# Refining a minibinder against a PssE/Cps14G glycosyltransferase

The target is a PssE/Cps14G family polysaccharide biosynthesis glycosyltransferase from Erysipelotrichaceae: MIFVTLGTQDKTFKRLLIKIDELIDKGIIQGEVIVQAGKTSYQSNHMMLFTFCSQEQLNQYVEECDYMITHAGVGSIINGINHQKKVIAVARRAKYGEHENDHQVEITTKFAGFGYILGCIEVDELEEKISELKDFQTKPYESNNENFCNLIGKLIEGN

The starting design is a 64-residue minibinder: MSRRRRAIRRLFARKGRAPENPDEREELLDLFEGEDDDEFEDALVGYFGLPRPEAQRIVRRLRQ

Co-folded model of the target and the binder:
């Protein structure tokens, strides 16, 4: 199963969904494709689309997926990384009316540059990034998550 | 420094999820700062694991 999320933004991102449909038709994307479309209105014979879901159900889709295709929002990217999933992020663009600015270009470039994700600035790059998935190595955030768990333990003990 | 940037630095300290690399930490702060309110809420939930009602309260407070 492939999980696609466009996030919760008010602006439409049909350009990505059109490209994904094309890649399904070409046999480049195979298997079940599930889309959290948010505010984007789109109909497809290939994909199962829904608007929003609970955070629990969202996390379930991420956990079950083989890989993710996301808009380049920090929350969506991080959710995939935290579940140790391969993420292809696609930047929403101001020139297509998809965002107020090109901030997602910066997000895409930085996360891809640090090696956490594969990134697309234009949707025509998506086919190539899908072909790169087999060789992509997931990289966890090096964080002090252990310290967070230890802090919780100390609070429970009453110290 | 913006109110959002200060709030994120405080969360790094309390939740212990700051990237070990200082350059990545500064870049992440810039990325959080540039998100719109809906994406910032999602980032708070996704990165820090905050309950969504708490993330919503933070976003609302920083909007004032």
């Amino acid at each position: 199963m492939i999980f696609v999320t466009l996030g919760t933004q008010d602006k439409t991102f049909k350009r990505l969904l059109i490209k994904i449909d094309e890649l399904i038709d070409k046999g480049i994307i195979q298997g079940e494709v599930i889309v959290q479309a948010g505010k984007t209105s789109y109909q497809s014979n290939h994909m199962m689309l829904f608007t929003f879901c609970s955070q629990e159900q969202l996390n379930q889709y991420v956990e079950e997926c083989d890989y993710m295709i996301t808009h380049a929002g920090v929350g969506s990217i991080i959710n995939g990384i935290n579940h140790q999933k391969k993420v292809i992020a696609v930047a929403r663009r101001a020139k297509y009316g998809e965002h107020e600015n090109d901030h997602q270009v910066e997000i895409t470039t930085k996360f891809a540059g640090f090696g956490y994700i594969l990134g697309c600035i234009e949707v025509d790059e998506l086919e190539e990034k899908i072909s790169e998935l087999k060789d992509f190595q997931t990289k966890p955030y090096e964080s002090n998550n252990e310290n967070f768990c230890n802090l919780i333990g100390k609070l429970i003990e009453g110290n | 420094m913006s109110r959002r940037r200060r709030a994120i630095r405080r969360l790094f300290a309390r939740k212990g999820r700051a990237p070990e690399n200082p350059d990545e930490r500064e870049e992440l702060l810039d990325l959080f700062e540039g998100e719109d309110d809906d994406e910032f809420e999602d980032a708070l939930v996704g990165y820090f694991g905050l309950p969504r009602p708490e993330a919503q309260r933070i976003v609302r407070r920083l909007r004032q």

The binder's second helix lies against target His103, Ile107, Lys110, Phe111 and Phe114, a largely nonpolar surface carrying a positive charge. Its third helix covers target Val74, Ile78 and Tyr141, and its fourth reaches target Gln55. Residues belong to the binder unless labeled as the target's.

All structures and binding outcomes here are predictions, with no experimental measurements behind them. Each mutant is built from, and compared with, the working design, the best so far.

## 1. Glu24Val and Gly46Gln

In helix 2, Glu24 touches target Phe114, hydrogen-bonds to target Tyr116 and pairs with target Lys139. Gly46, in helix 3, grazes target Gly75, Ile78 and Asn82. Modeling suggests a large gain in affinity, and this becomes the working design.

The binder shifts, and Val24 keeps only the target Phe114 contact. Gln46 lies against target Gly75, Ile78 and Asn79 and forms a backbone hydrogen bond with target Asn82. Filling this space may outweigh the lost polar contacts, though neither substitution is tested alone.

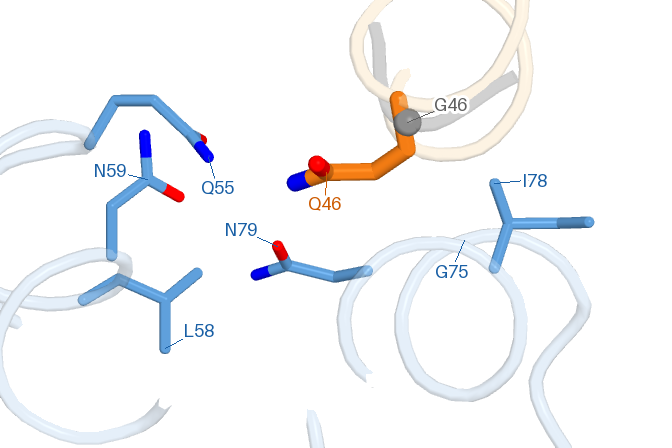
Gly46Gln near target Gly75, Ile78 and Asn79, with the old residue gray, the new orange and the target blue. In every panel, a dashed line is a polar contact in that particular model; a bond that most other predictions lack is treated as absent in the text.

## 2. Arg17Pro

Arg17, in the loop after helix 1, brushes target Tyr141. Checked in silico, the mutant looks like a downgrade and is dropped. The binder moves, leaving Pro17 grazing target Asn145. Proline's ring may restrict the loop unfavorably.

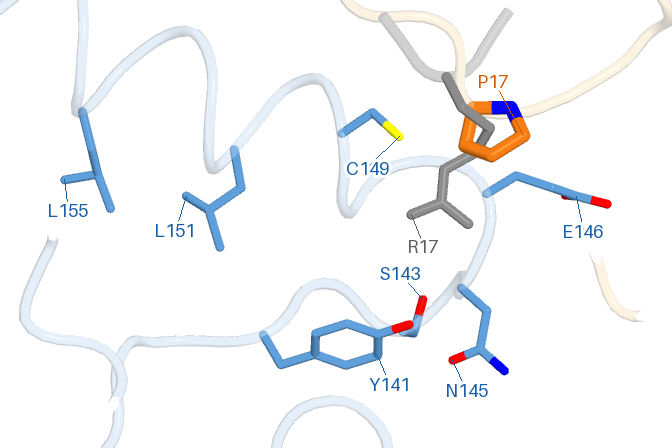
Arg17Pro near target Tyr141, Ser143 and Asn145.

## 3. Glu27Asp

Glu27, in helix 2, touches target Phe114 and forms a salt bridge with target Lys110, but lies near target Glu106. The prediction marks this as probably a better binder, and it is kept. In a shifted pose, Asp27 preserves both contacts, while its shorter side chain likely eases repulsion from the target glutamate.

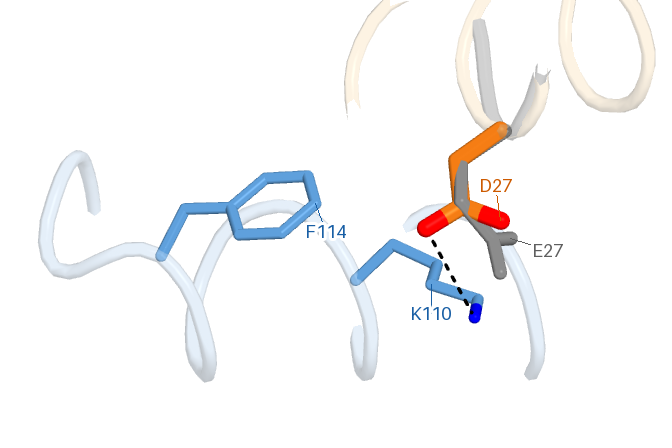
Glu27Asp beside target Lys110 and Phe114.

## 4. Arg25Leu and Glu35Arg

Arg25, in helix 2, has no lasting contact; loop residue Glu35 rests on target Val74 and hydrogen-bonds to its backbone. Predicted recognition of the target is far poorer, and both are discarded. No reliable bound arrangement emerges. Arginine cannot replace glutamate as a hydrogen-bond acceptor, a plausible cause, though Leu25 may contribute.

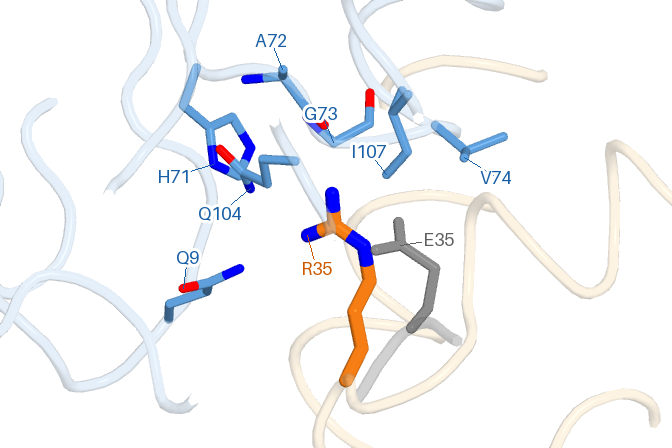
Glu35Arg laid onto the earlier design's pose, near target Gly73 and Val74.

## 5. Leu31His and Gly34Lys

In helix 2, Leu31 nestles among target Glu106, Ile107, Lys110 and Phe111, while Gly34 skims target His103. Computed affinity declines sharply, and neither is kept. The complex cannot be modeled with confidence. Polar histidine may suit the nonpolar patch poorly, or the helix end may need glycine.

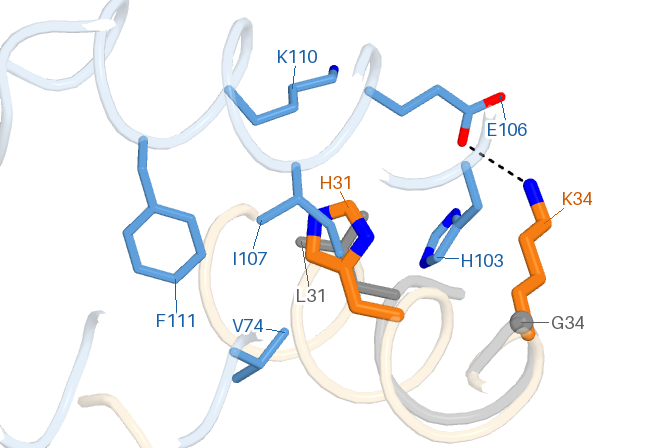
Leu31His and Gly34Lys with target His103, Ile107 and Phe111.

## 6. Pro19Lys and Glu20Thr

In the first loop, Pro19 lightly contacts target Tyr141, Glu142 and Ser143, and Glu20 grazes target Glu142 and Asn147. As far as predicted binding goes, the pair is strongly detrimental and is rejected. Lys19 finds no stable partner, and Thr20 only brushes target Glu142. Losing proline may loosen the loop.

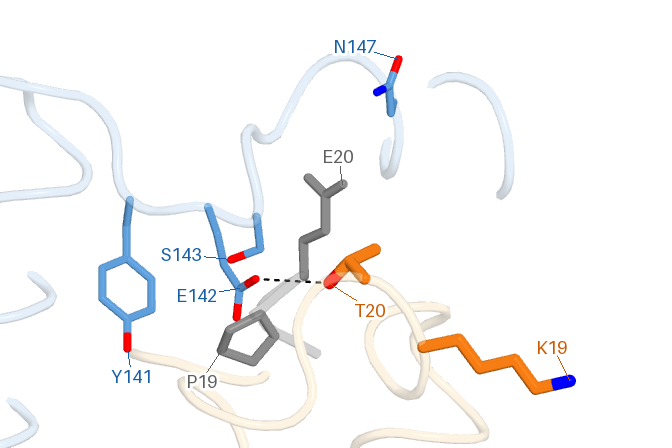
Pro19Lys and Glu20Thr near target Tyr141, Glu142 and Ser143.

## 7. Arg17Leu and Asp27Glu

Arg17 skims target Ser143, Asn144 and Asn145; Asp27 contacts target Lys110 and Phe114. Modeling suggests a large loss of affinity, so the working design stands. Glu27 again approaches target Glu106 and leaves target Phe114, while Leu17 grazes only target Asn145. Renewed repulsion probably explains part of the loss.

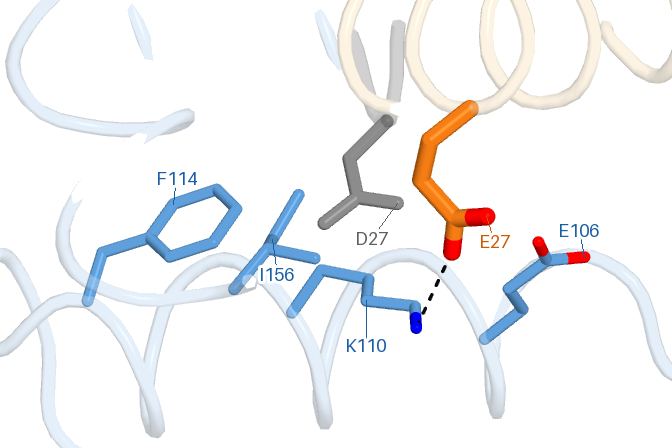
Asp27Glu with target Glu106, Lys110 and Phe114.

## 8. Arg17Pro

This substitution now comes in a design carrying Asp27, where Arg17 loosely follows target Ser143 through Asn145. In silico it looks like a major downgrade and is set aside. The binder repositions, with Pro17 just reaching target Ser143 and Asn144. Such faint contacts explain little; loop geometry may matter more.

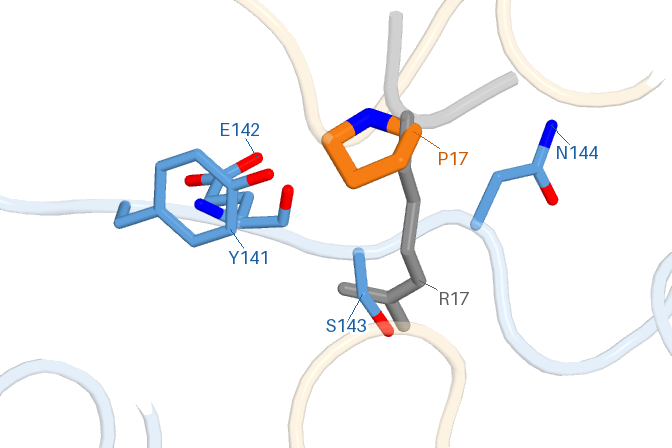
Arg17Pro near target Ser143 and Asn144, with the old binder laid onto the new pose.

## 9. Ala18Pro

Loop residue Ala18 makes glancing contact with target Ser143. The prediction is a probably neutral change, and alanine stays. Pro18 makes the same light contact, and Pro19 settles against target Tyr141. The loop apparently accommodates proline here in this design.

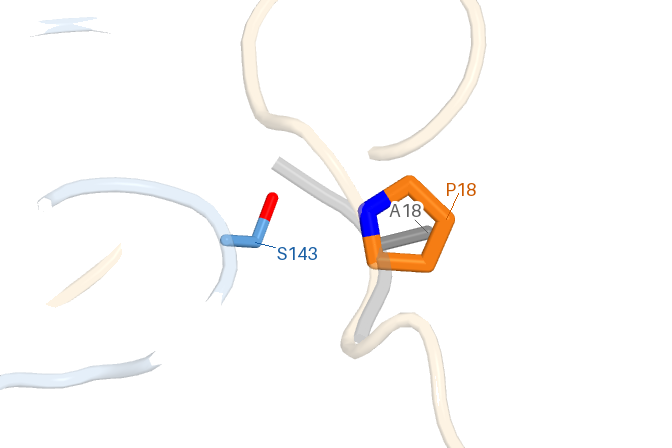
Ala18Pro beside target Ser143.

## 10. Arg52Glu

Arg52, in helix 4, hydrogen-bonds to target Gln55. Modeled recognition is poorer, so arginine remains. Glu52 holds no contact, probably because it is too short, and a new hydrogen bond from Tyr47 to target Tyr141 does not appear to compensate.

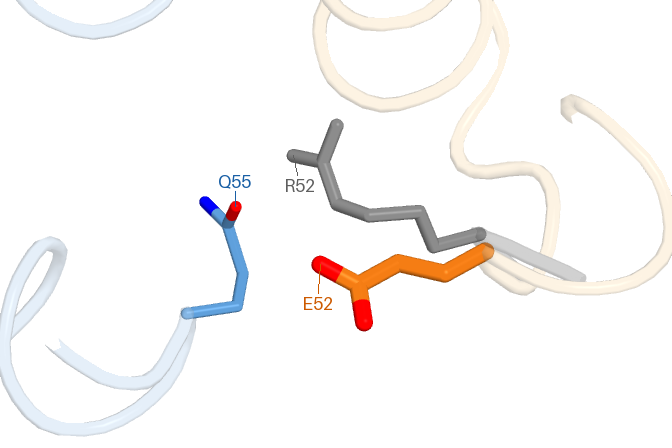
Arg52Glu with target Gln55.

## 11. Gly34Tyr

Gly34 ends helix 2, just within reach of target His103. Predicted affinity declines steeply, and glycine is retained. Tyr34 does press against that histidine, so added contact alone is insufficient. The turn out of the helix may require backbone angles that favor glycine.

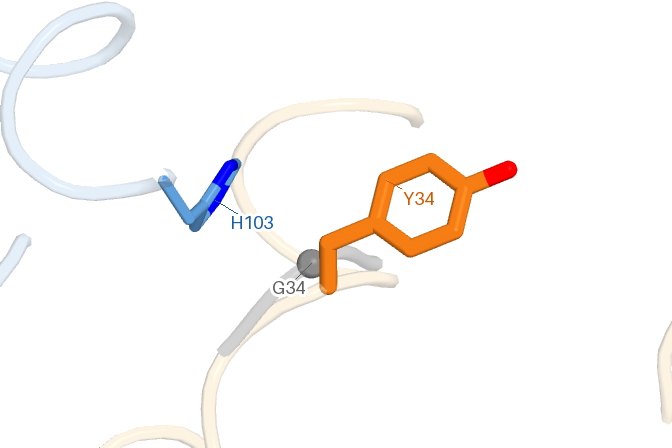
Gly34Tyr beside target His103.

## 12. Gly34Ala and Glu35His

Gly34 borders target His103, and Glu35 hydrogen-bonds to the backbone of target Val74. For computed binding, the pair is highly detrimental and is dropped. The mutant has no dependable pose. Losing either glycine's flexibility or glutamate's carboxylate could be responsible.

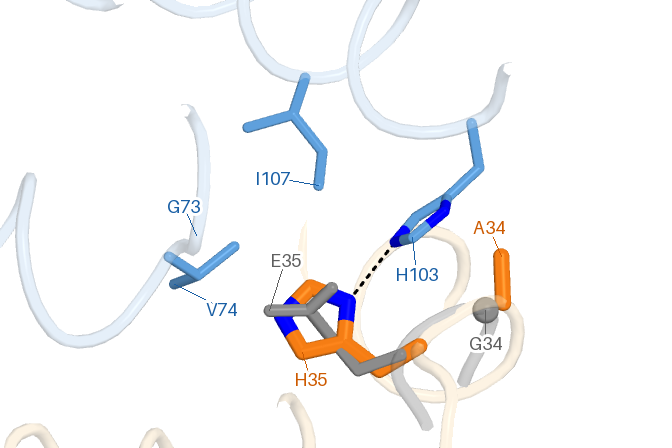
Gly34Ala and Glu35His with target Val74 and His103.

## 13. Ala13Arg and Val24Gln

Ala13, in helix 1, lacks a regular partner, while Val24 rests on target Phe114. Modeling suggests a gain in affinity, and both enter the working design. Gln24 keeps that packing and adds hydrogen bonds to target Tyr116 and Tyr141. Its amide plausibly suits their hydroxyls, although Arg13, despite making no stable contact, may also help.

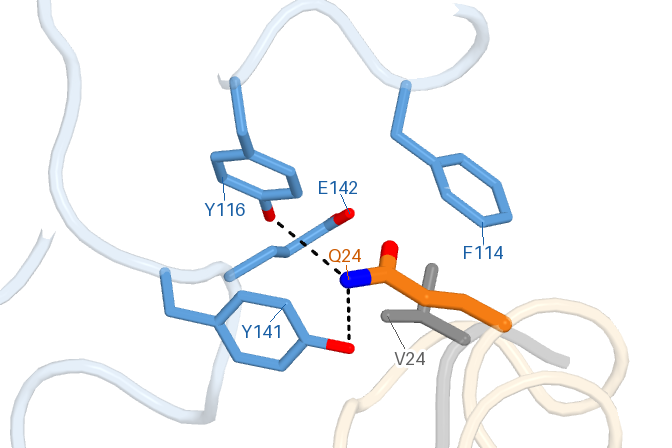
Val24Gln with target Phe114, Tyr116 and Tyr141.

## 14. Arg17Pro and Arg60Glu

Arg17 brushes target Asn82, Tyr141 and Ser143; Arg60, in helix 4, has no persistent contact. Checked computationally, the mutant looks like a severe downgrade and is discarded. Pro17 lies against target Ser143, and Glu60 stays unengaged. Proline is the likelier cause, given its effect alone.

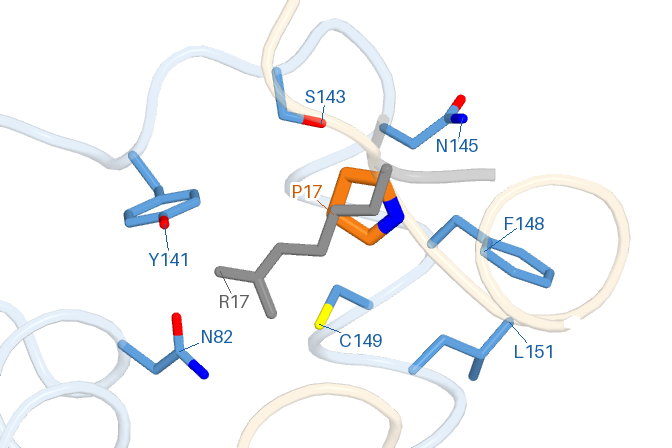
Arg17Pro near target Asn82, Tyr141 and Ser143.

## 15. Arg25Lys

Arg25 sits in helix 2 without consistently touching the target. The mutant is predicted to be probably a better binder and becomes the working design. Lys25 is likewise unengaged, but Ala18 gains a backbone hydrogen bond with target Asn144, and Tyr47 bonds to target Tyr141. Meanwhile, Gln24 loses its bond to target Tyr116, and Leu28 leaves target Tyr141. The benefit seems indirect.

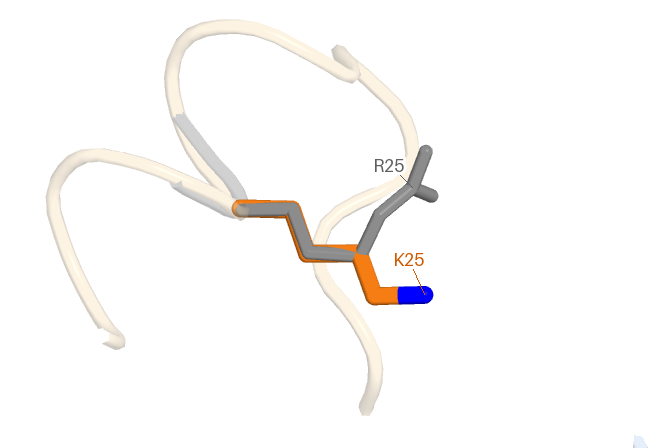
Arg25Lys, with no target residue close enough to draw.

## 16. Arg17Pro and Gln56Arg

Arg17 now hydrogen-bonds to target Asn82, lies along target Tyr141 and Ser143, and pairs backbones with target Asn144. Gln56, in helix 4, has no steady partner. Predicted recognition is much poorer, and neither is kept. The binder shifts, and Pro17 merely grazes target Ser143 and Asn144. Proline lacks both a backbone NH and side-chain donors, which likely costs these bonds.

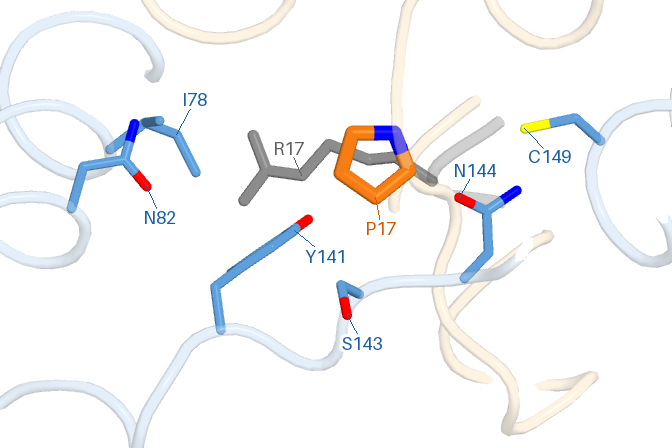
Arg17Pro with target Asn82, Ser143 and Asn144.

## 17. Arg13Ala and Arg17Pro

Arg13 just reaches target Asn147, while Arg17 engages target Asn82, Tyr141, Ser143 and Asn144. Modeled affinity declines greatly, so both arginines stay. Neither replacement holds a contact, and Ala18 and Glu20 lose theirs with target Asn144 and Ser143, suggesting that the loop disengages.

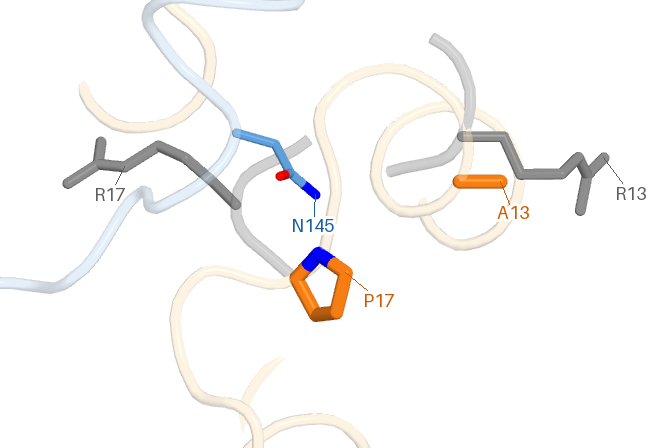
Arg13Ala and Arg17Pro near target Asn145, with the old binder laid onto the new pose.

## 18. Ala18Pro

Ala18 now shares a backbone hydrogen bond with target Asn144. For predicted binding, the substitution is strongly detrimental and is rejected. Pro18 keeps the bond and adds packing, but Glu20 comes near the like charge of target Glu142. Repulsion or strain in the more closely engaged loop may explain why a formerly neutral substitution now hurts.

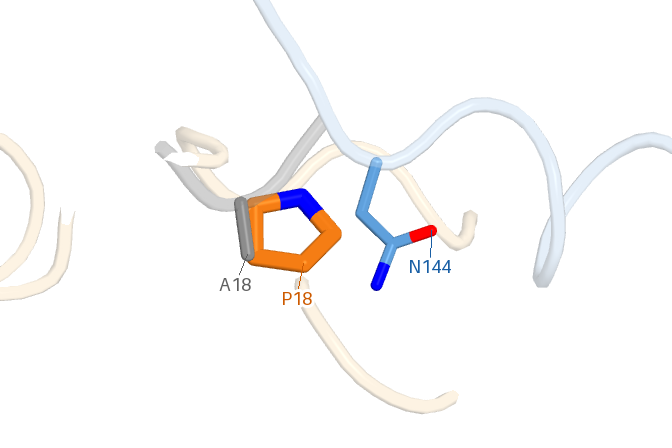
Ala18Pro beside target Asn144.

## 19. Arg17Pro and Pro22Ala

Arg17 links target Asn82 with the target loop around Ser143; Pro22, in helix 2, makes no sustained contact. Modeling suggests a large loss of affinity, and the working design stands. In a shifted pose, Pro17 retains only packing against target Tyr141, Ala22 remains unengaged, and Ala18 loses its backbone bond. Loop disruption is again the likely cause.

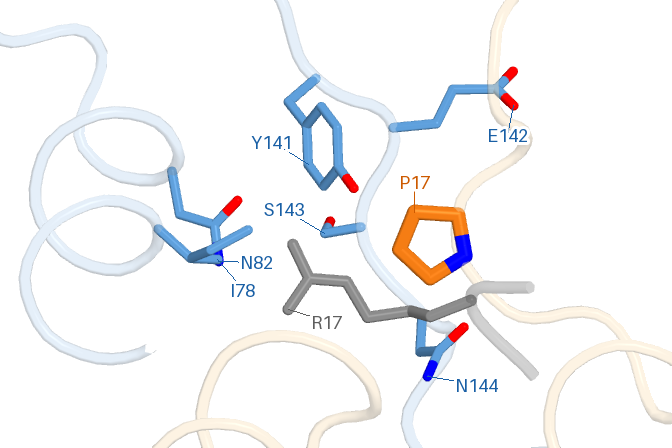
Arg17Pro near target Asn82, Tyr141 and Asn144.

## What the target wants from a binder

The best design is mutant 15, predicted to bind far better than the start through a confidently modeled interface. It carries Ala13Arg, Glu24Gln, Arg25Lys, Glu27Asp and Gly46Gln: MSRRRRAIRRLFRRKGRAPENPDQKEDLLDLFEGEDDDEFEDALVQYFGLPRPEAQRIVRRLRQ

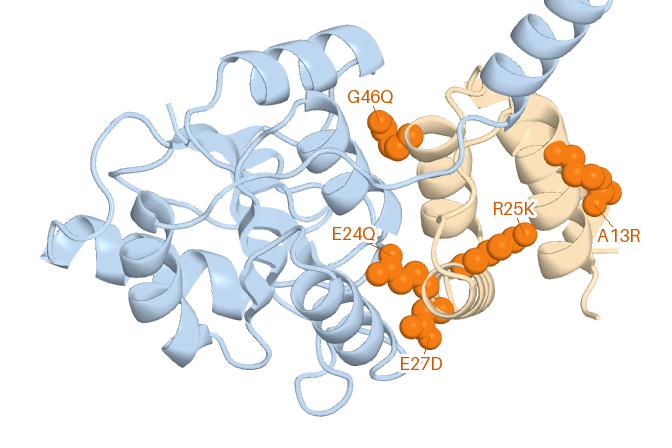
The final complex, with the target pale blue, the binder pale orange and side chains that differ from the start as orange spheres.

In helix 2, the predictions favor a short acid at 27, which pairs with target Lys110 while avoiding target Glu106, and lysine over arginine at 25. Favored designs also place nonpolar Leu31 against target Ile107 and Phe111, Gln24 on target Phe114, acidic Glu35 at the backbone of target Val74, and Gln46 against target Ile78, although these positions change only in paired substitutions. Ala43 and Tyr47 add packing but are never varied.

Around this center, the predictions favor arginine at 17, in a loop that pairs with the backbone of target Asn144, glycine at 34, and a long hydrogen-bond donor at 52 for target Gln55. They disfavor proline at 17, bulk at 34, glutamate at 52, and proline at 18 once the loop is closely engaged.